Biochemist: A tryptophan exposed on a strand is the most distinctive feature of this site. It belongs to a DUF4288 domain-containing protein from Flavihumibacter, and the binder is a helical minibinder of 92 residues.

Target sequence: MSYYLATICYEIICGEGKHTPQFEEQVRLLDAGTREQAMQAAQEIGNQELLSWQYNQATKVEWKFLGIKELSCLPDLFHGAELYQQHHEIEHADGYRNYIKDKTIQLQRKPDYAIHSI

Starting binder sequence: MKEEVEEFMEELAEKAGEMDLEEVKEATREYMREKFGLSEQEIEHHSKKIERRAKIALKFLSEYEDEPLDEEEAMIEIYRNIARVMLLQLAQ

A model of the two together, with the target as the first chain:
């Protein structure tokens, strides 16, 4: 048995989908004997944890399962272990650099005990 | 076990008019502990996910609906509905 990290992805749809497209990514820990078993387990979680309910006559709220973005076998755990890696090619590098600077600042300002931003 | 979850959710919905959000969250956590035997770590995991999705849904409903929402009342309703889905999944 090995541990895997799977990135499970949903699309969030409210009403008739007239809002800006919204997505949620979850990284989930899996215990599986093979990569194929881990993939099946990730897909099962994705399907089991979708959400759909009618909020009122006009508005339905949904988390639609899109699929698995990433699946990796975890290494041995120690301080500094690389659990997840993604390579990006980005046309407009200053956008990415500034986004990361802003995220770093936000993390430095936020206490550990709460999630307040969208 | 799904029938028991639906009964819990119906009872909670009847009482929700007299509860604040923290009371609803605690009732849900206690149900997970007593009926599913979940550890405190598992309860915290599920509770954080329910609340995160409820906050996202509240934001969209507040922006999408033409009429202003009472955010606390709406959050309680949204939390209960998302909790219901999660509890039904646990009952499988």
């Amino acid at each position: 048995m090995s541990y895997y990290l799977a990135t499970i992805c949903y699309e969030i749809i409210c009403g008739e989908g007239k809002h800006t497209p919204q997505f949620e990514e979850q990284v989930r820990l899996l215990d599986a004997g093979t990569r194929e078993q881990a993939m099946q387990a990730a897909q099962e979680i994705g399907n089991q944890e979708l959400l759909s309910w009618q909020y009122n006559q006009a508005t339905k709220v949904e988390w639609k399962f899109l699929g698995i973005k990433e699946l990796s076998c975890l290494p041995d755990l120690f301080h500094g272990a690389e659990l997840y890696q993604q390579h990006h090619e980005i046309e407009h590098a200053d956008g990415y650099r500034n986004y990361i600077k802003d995220k770093t600042i936000q993390l430095q300002r936020k206490p550990d005990y709460a999630i307040h931003s969208i | 076990m799904k029938e028991e979850v639906e009964e819990f959710m119906e009872e909670l919905a009847e009482k929700a008019g007299e509860m604040d959000l923290e009371e609803v969250k605690e009732a849900t956590r206690e149900y997970m502990r007593e009926k599913f035997g979940l550890s405190e770590q598992e309860i915290e995991h599920h509770s954080k996910k329910i609340e995160r999705r409820a906050k996202i849904a509240l934001k969209f409903l507040s922006e999408y609906e033409d009429e202003p929402l009472d955010e606390e009342e709406a959050m309680i309703e949204i939390y209960r509905n998302i909790a219901r889905v999660m509890l039904l999944q646990l009952a499988q």

That tryptophan is the target's W63. What surrounds it, and how does the starting binder meet it?

Structural biologist: Around W63 lie more strand residues of the target: greasy I12, L51, W53 and Y55, and polar or charged Q22, E24 and Q26. A loop from G15 to T20 borders them. The binder uses helices 3 and 4. On helix 3, R53, I56 and A57 lie against W63, while R52 forms a salt bridge with the target's E24. On helix 4, I78, N81 and I82 cover W53. All of this, structures and outcomes alike, comes from a prediction model rather than measurement, and real binding may differ.

Biochemist: Take helix 4 first. Does R80->Q make this a better or a worse binder?

Structural biologist: Neither; the prediction is comparable binding. R80 has no steady contact with the target, and neither does Q80. The binder's E65 gains a hydrogen bond to the target's N56, but that brings no clear benefit. Removing a charge probably matters little where it meets nothing. The starting design remains the best design so far.

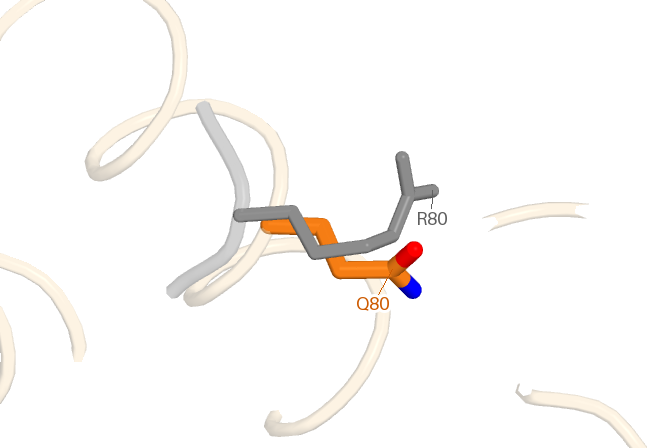
Close-up of R80->Q, with the old side chain in gray and the new one in orange; target residues would be blue, but none is close enough to be drawn. Each close-up shows one of several predicted models, with close polar atoms joined by dashes; the text counts only contacts that most of the models share.

Biochemist: Does E77->W, also on helix 4, weaken the interaction between binder and target?

Structural biologist: No, the interaction is predicted to be essentially unaffected. E77 rests on the target's Y55, and W77 reaches both Y55 and W53. Elsewhere, however, the binder's R53 loses its salt bridge with E24 and L61 loses contact with T59, while H45 gains a hydrogen bond to R28. The added aromatic surface may simply be offset by those losses. The substitution is not carried forward.

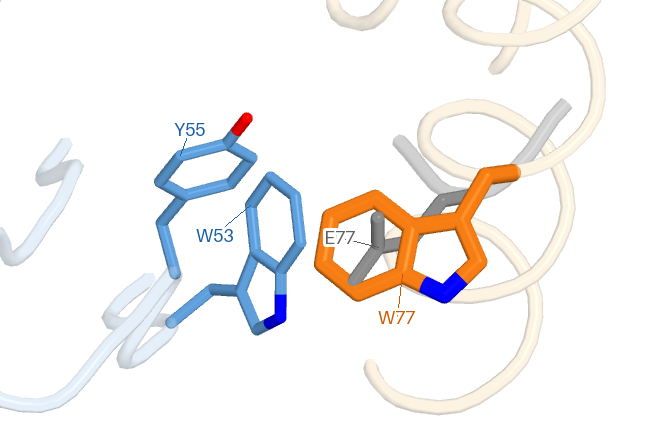
Close-up of E77->W beside the target's W53 and Y55.

Biochemist: Imagine a version that differs from the best design so far only by R53->H, on helix 3. How would its affinity compare?

Structural biologist: Roughly unchanged, by prediction. R53 has a salt bridge with the target's E24, a hydrogen bond to the backbone of E49 and contact with W63. H53 keeps a hydrogen bond to E24, stays on W63 and adds L51. A smaller aromatic side chain seems able to replace the arginine's charge contacts with packing, without a net gain. R53 stays.

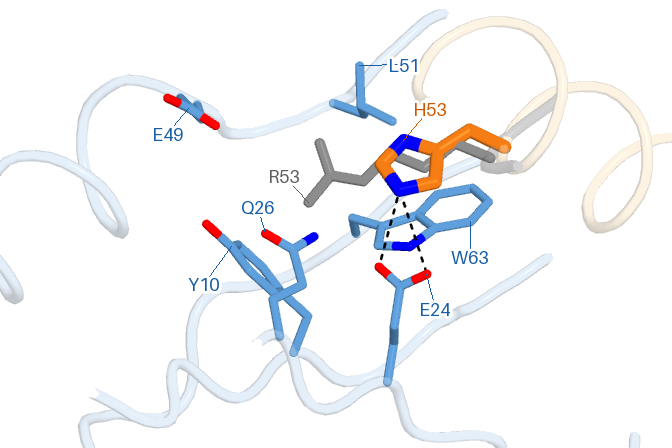
Close-up of R53->H, with the target's Y10, E24, Q26, E49, L51 and W63.

Biochemist: Now a pair near the end of helix 3: F60->D with E65->Q, the latter in the loop that follows. Better or worse?

Structural biologist: Neither; the pair is predicted to be comparable. F60 packs against the target's I12, C14 and Q22. D60 touches C14 and H19 and hydrogen-bonds to Q22. E65 has a hydrogen bond to T59, which Q65 does not keep. A polar contact may partly make up for the lost greasy surface, but the two effects cannot be separated. Neither substitution is kept.

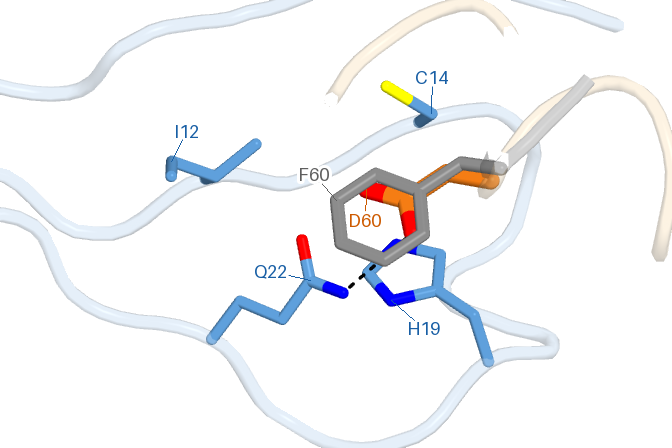
Close-up of F60->D, with the target's I12, C14, H19 and Q22.

Biochemist: Does Y64->F, at the end of helix 3, weaken the interaction?

Structural biologist: No, it is predicted to stay essentially the same. Y64 lies against the target's G15, whereas F64 contacts C14, K18 and H19. The ring is retained and only the hydroxyl goes, so a small effect is plausible. Y64 remains in the best design so far.

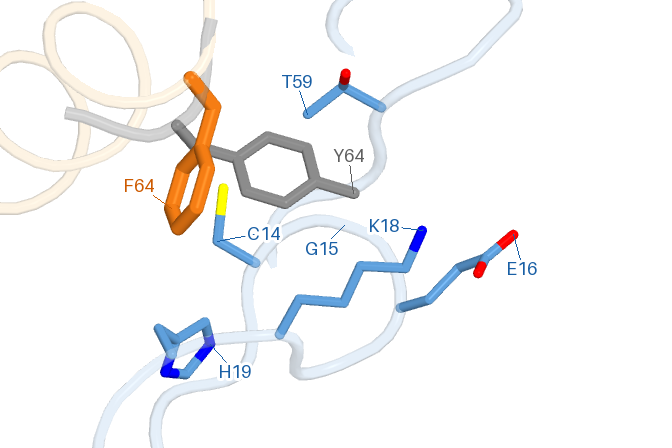
Close-up of Y64->F, with the target's C14, G15, E16, K18, H19 and T59.

Biochemist: Return to position 53. If the only difference were R53->Y, how would affinity compare?

Structural biologist: Higher than the reference, by prediction. The arginine's salt bridge with E24 and its hydrogen bond to the backbone of E49 disappear. In their place, Y53 packs on the target's L51 and W63 and hydrogen-bonds to Q26. Tyrosine probably suits this spot because it joins a broad aromatic face to a polar group. R53->Y is carried forward, so the best design so far now has Y53.

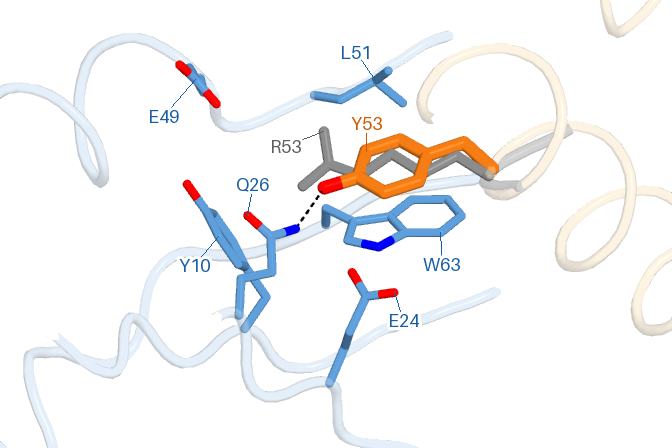
Close-up of R53->Y, with the target's Y10, E24, Q26, E49, L51 and W63.

Biochemist: With Y53 in place, does K49->G, one turn earlier on helix 3, give a better or a worse binder?

Structural biologist: A worse binder, by prediction. The binder's K49 forms a salt bridge with the target's E49, although it also sits near the like-charged R28. G49 has no side chain to form that bridge, and its placement is not predicted with confidence. Losing the charge pair is the likeliest reason. K49 stays.

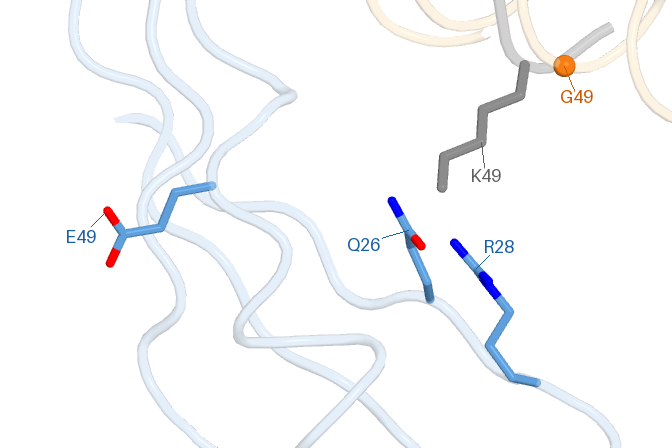
Close-up of K49->G, with the target's Q26, R28 and E49.

Biochemist: Does L61->N, on helix 3, weaken the interaction?

Structural biologist: No, the predicted interaction is essentially unaffected. L61 packs on the target's Y55, T59 and V61. N61 gives up that packing for hydrogen bonds to Y55, one of them through its own backbone. Nearby, F60 gains H19 and V61 but loses Q22, and I78 gains Y55. Polar contacts and shifted neighbors may compensate for the lost greasy surface. The best design so far keeps L61.

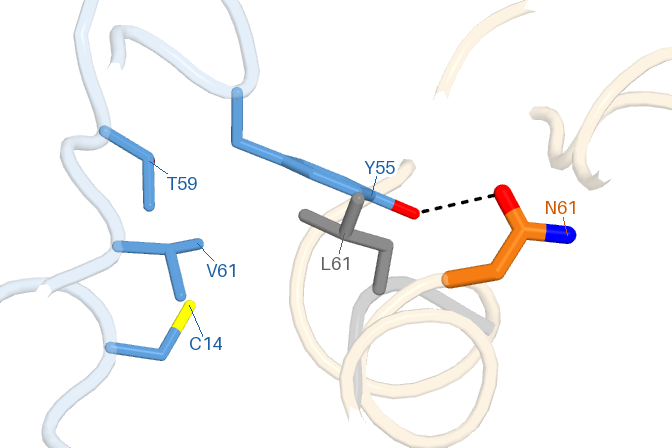
Close-up of L61->N, with the target's C14, Y55, T59 and V61.

Biochemist: Imagine Y53->L as the only change. How would affinity compare?

Structural biologist: Lower than the reference, by prediction. L53 still packs on the target's L51 and W63, but the hydrogen bond to Q26 is gone. The binder's I56 also loses I12, and F60 loses C14. Leucine offers grease without tyrosine's ring or polar group, which probably explains the drop. Y53 stays.

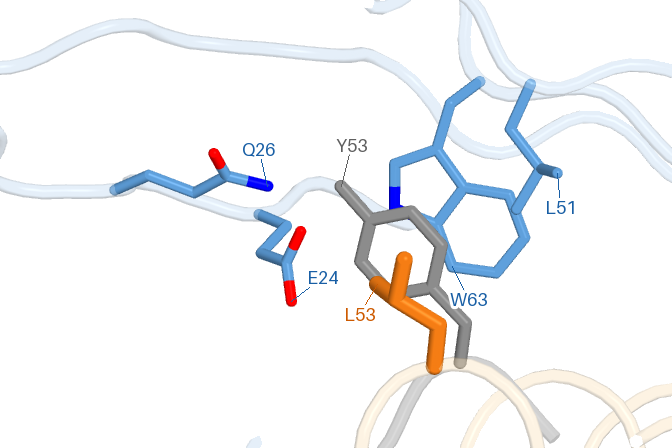
Close-up of Y53->L, with the target's E24, Q26, L51 and W63.

Biochemist: Another helix 3 pair: I56->S with Y64->V. Better or worse?

Structural biologist: Neither; predicted binding is comparable. I56 packs on the target's I12 and W63, and S56 keeps only W63. Y64 touches C14, while V64 touches C14, K18 and H19. I78 also gains Y55. The contacts gained may balance those lost, but the pair does not show what either substitution does alone. Both original residues remain.

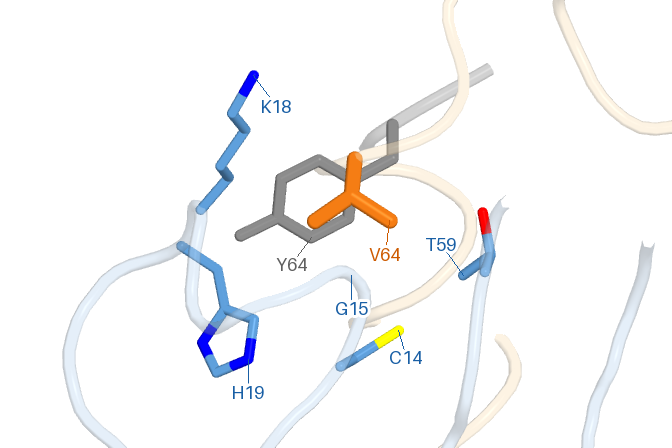
Close-up of Y64->V, with the target's C14, G15, K18, H19 and T59.

Biochemist: Does R52->N, on helix 3, weaken the interaction?

Structural biologist: Yes, it is predicted to weaken it. R52 holds a salt bridge with the target's E24, and N52 makes no steady contact. I56 also loses I12 and I82 loses L51, although I78 gains Y55. Asparagine is shorter and uncharged, so it probably cannot replace the arginine opposite an acid. R52 stays.

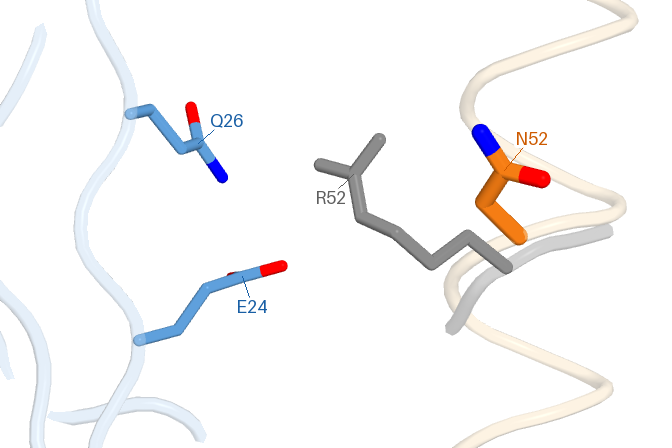
Close-up of R52->N, with the target's E24 and Q26.

Biochemist: Imagine only E44->K, earlier on helix 3. How would affinity compare?

Structural biologist: Roughly unchanged, by prediction. Neither E44 nor K44 has a steady contact with the target. Even a full reversal of charge seems to count for little when nothing is engaged. E44 is retained.

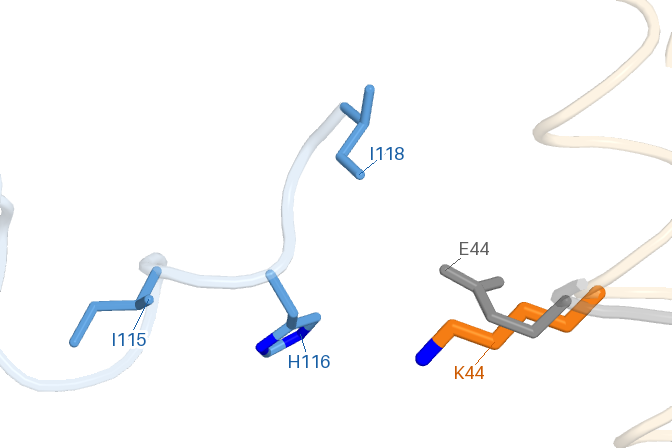
Close-up of E44->K, with the target's I115, H116 and I118.

Biochemist: What about Y53->E together with L61->H: a better or a worse binder?

Structural biologist: A worse binder, by prediction. E53 still touches the target's L51 and W63 and hydrogen-bonds to Q26 and W63, but it brings a negative charge close to E24. H61 packs on and hydrogen-bonds to Y55, losing L61's contacts with T59 and V61. F60 gains H19 and V61. Repulsion between the two acids is a plausible cause, though the pair leaves the blame shared. Y53 and L61 stay.

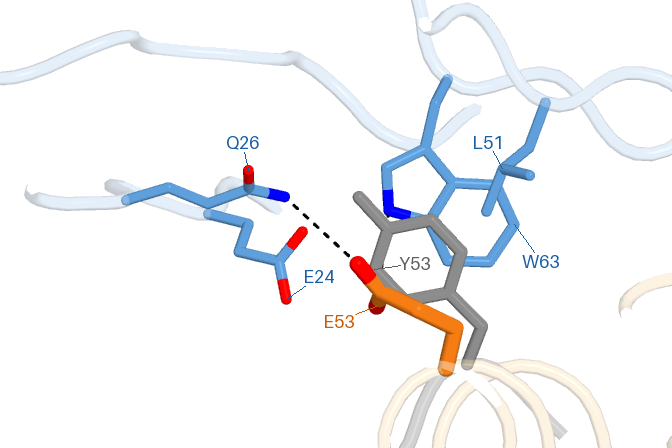
Close-up of Y53->E, with the target's E24, Q26, L51 and W63.

Biochemist: Does R52->L weaken the interaction?

Structural biologist: Yes, the prediction is weaker binding. The salt bridge with the target's E24 is lost, and L52 makes only slight contact with that residue. I56 again loses I12, and I82 loses L51. A greasy side chain cannot answer E24's charge, which fits the result with asparagine too. R52 remains.

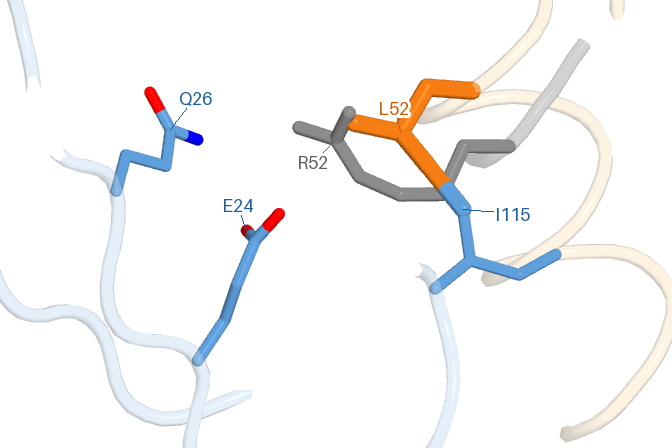
Close-up of R52->L, with the target's E24, Q26 and I115.

Biochemist: On helix 4, imagine V85->H alone. How would affinity compare?

Structural biologist: Comparable, by prediction. V85 packs on the target's L51. H85 keeps that contact, adds W53 and hydrogen-bonds to the backbone of S52. These extra contacts bring no predicted gain, and they do not explain why. V85 stays.

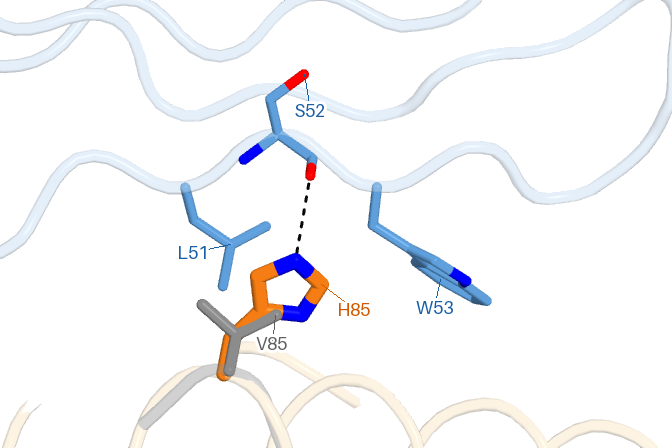
Close-up of V85->H, with the target's L51, S52 and W53.

Biochemist: Consider F60->G combined with R80->Q. Better or worse than the best design so far?

Structural biologist: A better binder, by prediction. F60's packing on the target's I12, C14 and Q22 shrinks to slight contact from G60 with C14, H19 and Q22. Position 80 still touches nothing. Around them, I56 gains a hydrogen bond from its backbone to Q22, A57 gains W63 and E63 gains H19. Removing the bulky ring may make room for these neighbors. R80->Q alone was neutral in the starting design, which points towards F60->G, but the pair does not prove it. Both are carried forward alongside Y53.

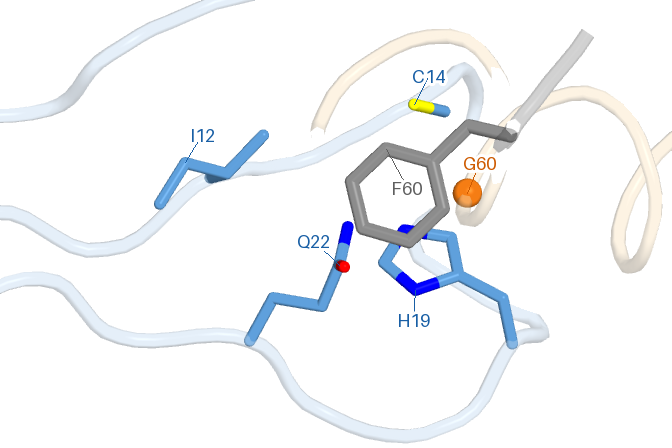
Close-up of F60->G, with the target's I12, C14, H19 and Q22.

Biochemist: Does Y64->E weaken the interaction in this new background?

Structural biologist: No, the interaction is predicted to tighten, and by a large margin. Y64 packs on the target's C14, G15, E16, K18 and T59. E64 still packs on C14, G15 and K18, adds H19, and hydrogen-bonds through its side chain to the backbone of E16, K18 and H19. E65 also gains contact with Y55. An acidic side chain probably suits this loop because it can satisfy several polar backbone groups at once. Y64->E is carried forward.

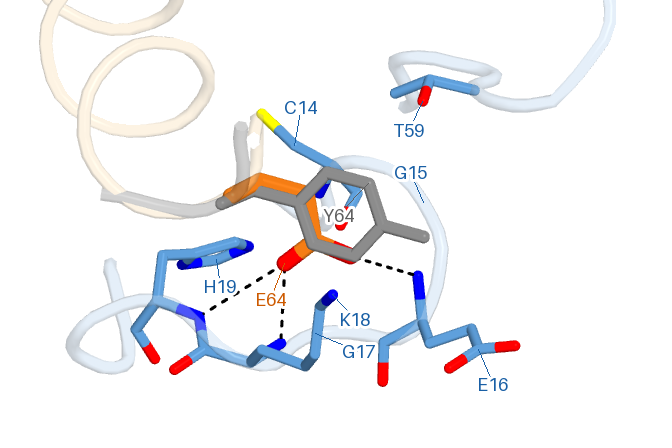
Close-up of Y64->E, with the target's C14, G15, E16, G17, K18, H19 and T59.

Biochemist: Imagine the best design so far with only G60->W changed. How would affinity compare?

Structural biologist: Much lower than the reference, by prediction. W60 packs on the target's C14, H19 and Q22, and Y53 gains a hydrogen bond to E24. But I56 loses its backbone hydrogen bond to Q22, A57 loses W63 and E63 loses H19. The large ring probably crowds out its neighbors' contacts. G60 stays.

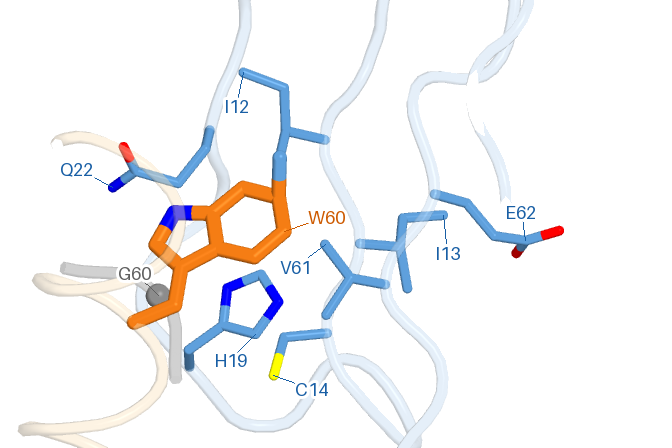
Close-up of G60->W, with the target's I12, I13, C14, H19, Q22, V61 and E62.

Biochemist: Which design stands as the overall best, and what does it carry?

Structural biologist: The one with R53->Y, F60->G, Y64->E and R80->Q, predicted to bind far better than the start.

Final binder sequence: MKEEVEEFMEELAEKAGEMDLEEVKEATREYMREKFGLSEQEIEHHSKKIERYAKIALKGLSEEEDEPLDEEEAMIEIYQNIARVMLLQLAQ

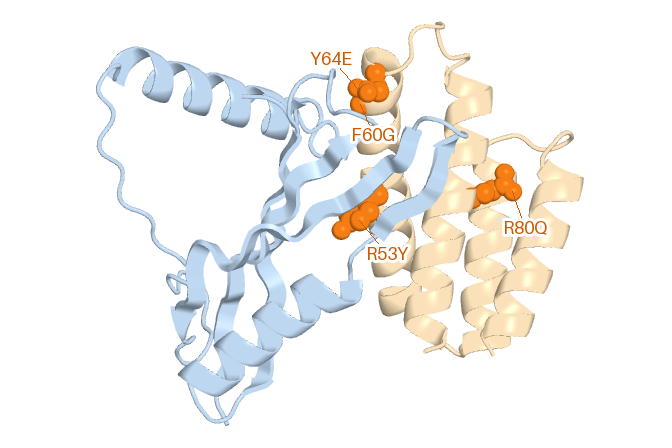
The whole final complex, with the target in pale blue, the binder in pale orange, and the side chains that differ from the start as orange spheres.

Biochemist: What, then, does this target want from a binder?

Structural biologist: The predictions favor a helix that pairs charge with charge at its edge and keeps an aromatic residue near W63. Position 52 needs arginine facing the target's E24; both uncharged replacements are predicted to be worse. Position 49 favors lysine facing the target's E49, though only glycine was tried there. At 53, tyrosine is favored over arginine and leucine; histidine only matched arginine, and glutamate did poorly alongside a second change.

At 60, small is favored in the final setting: glycine arrived with a second substitution, but tryptophan in its place is predicted to be much worse. At 64, glutamate is the strong preference beside the loop from E16 to H19, while phenylalanine brought no gain and valine, tested in a pair, showed none either. Position 61 tolerates leucine or asparagine.

On helix 4, I78, N81 and I82 cover W53 and, for I82, L51 as well; they were never varied, so their needs remain open. Positions 44 and 80 touch nothing steadily and offer little leverage. What to avoid is losing the charge partners of E24 and E49, placing an acid near E24, or adding bulk at 60 merely to gain contacts: more contact is not reliably predicted to mean tighter binding.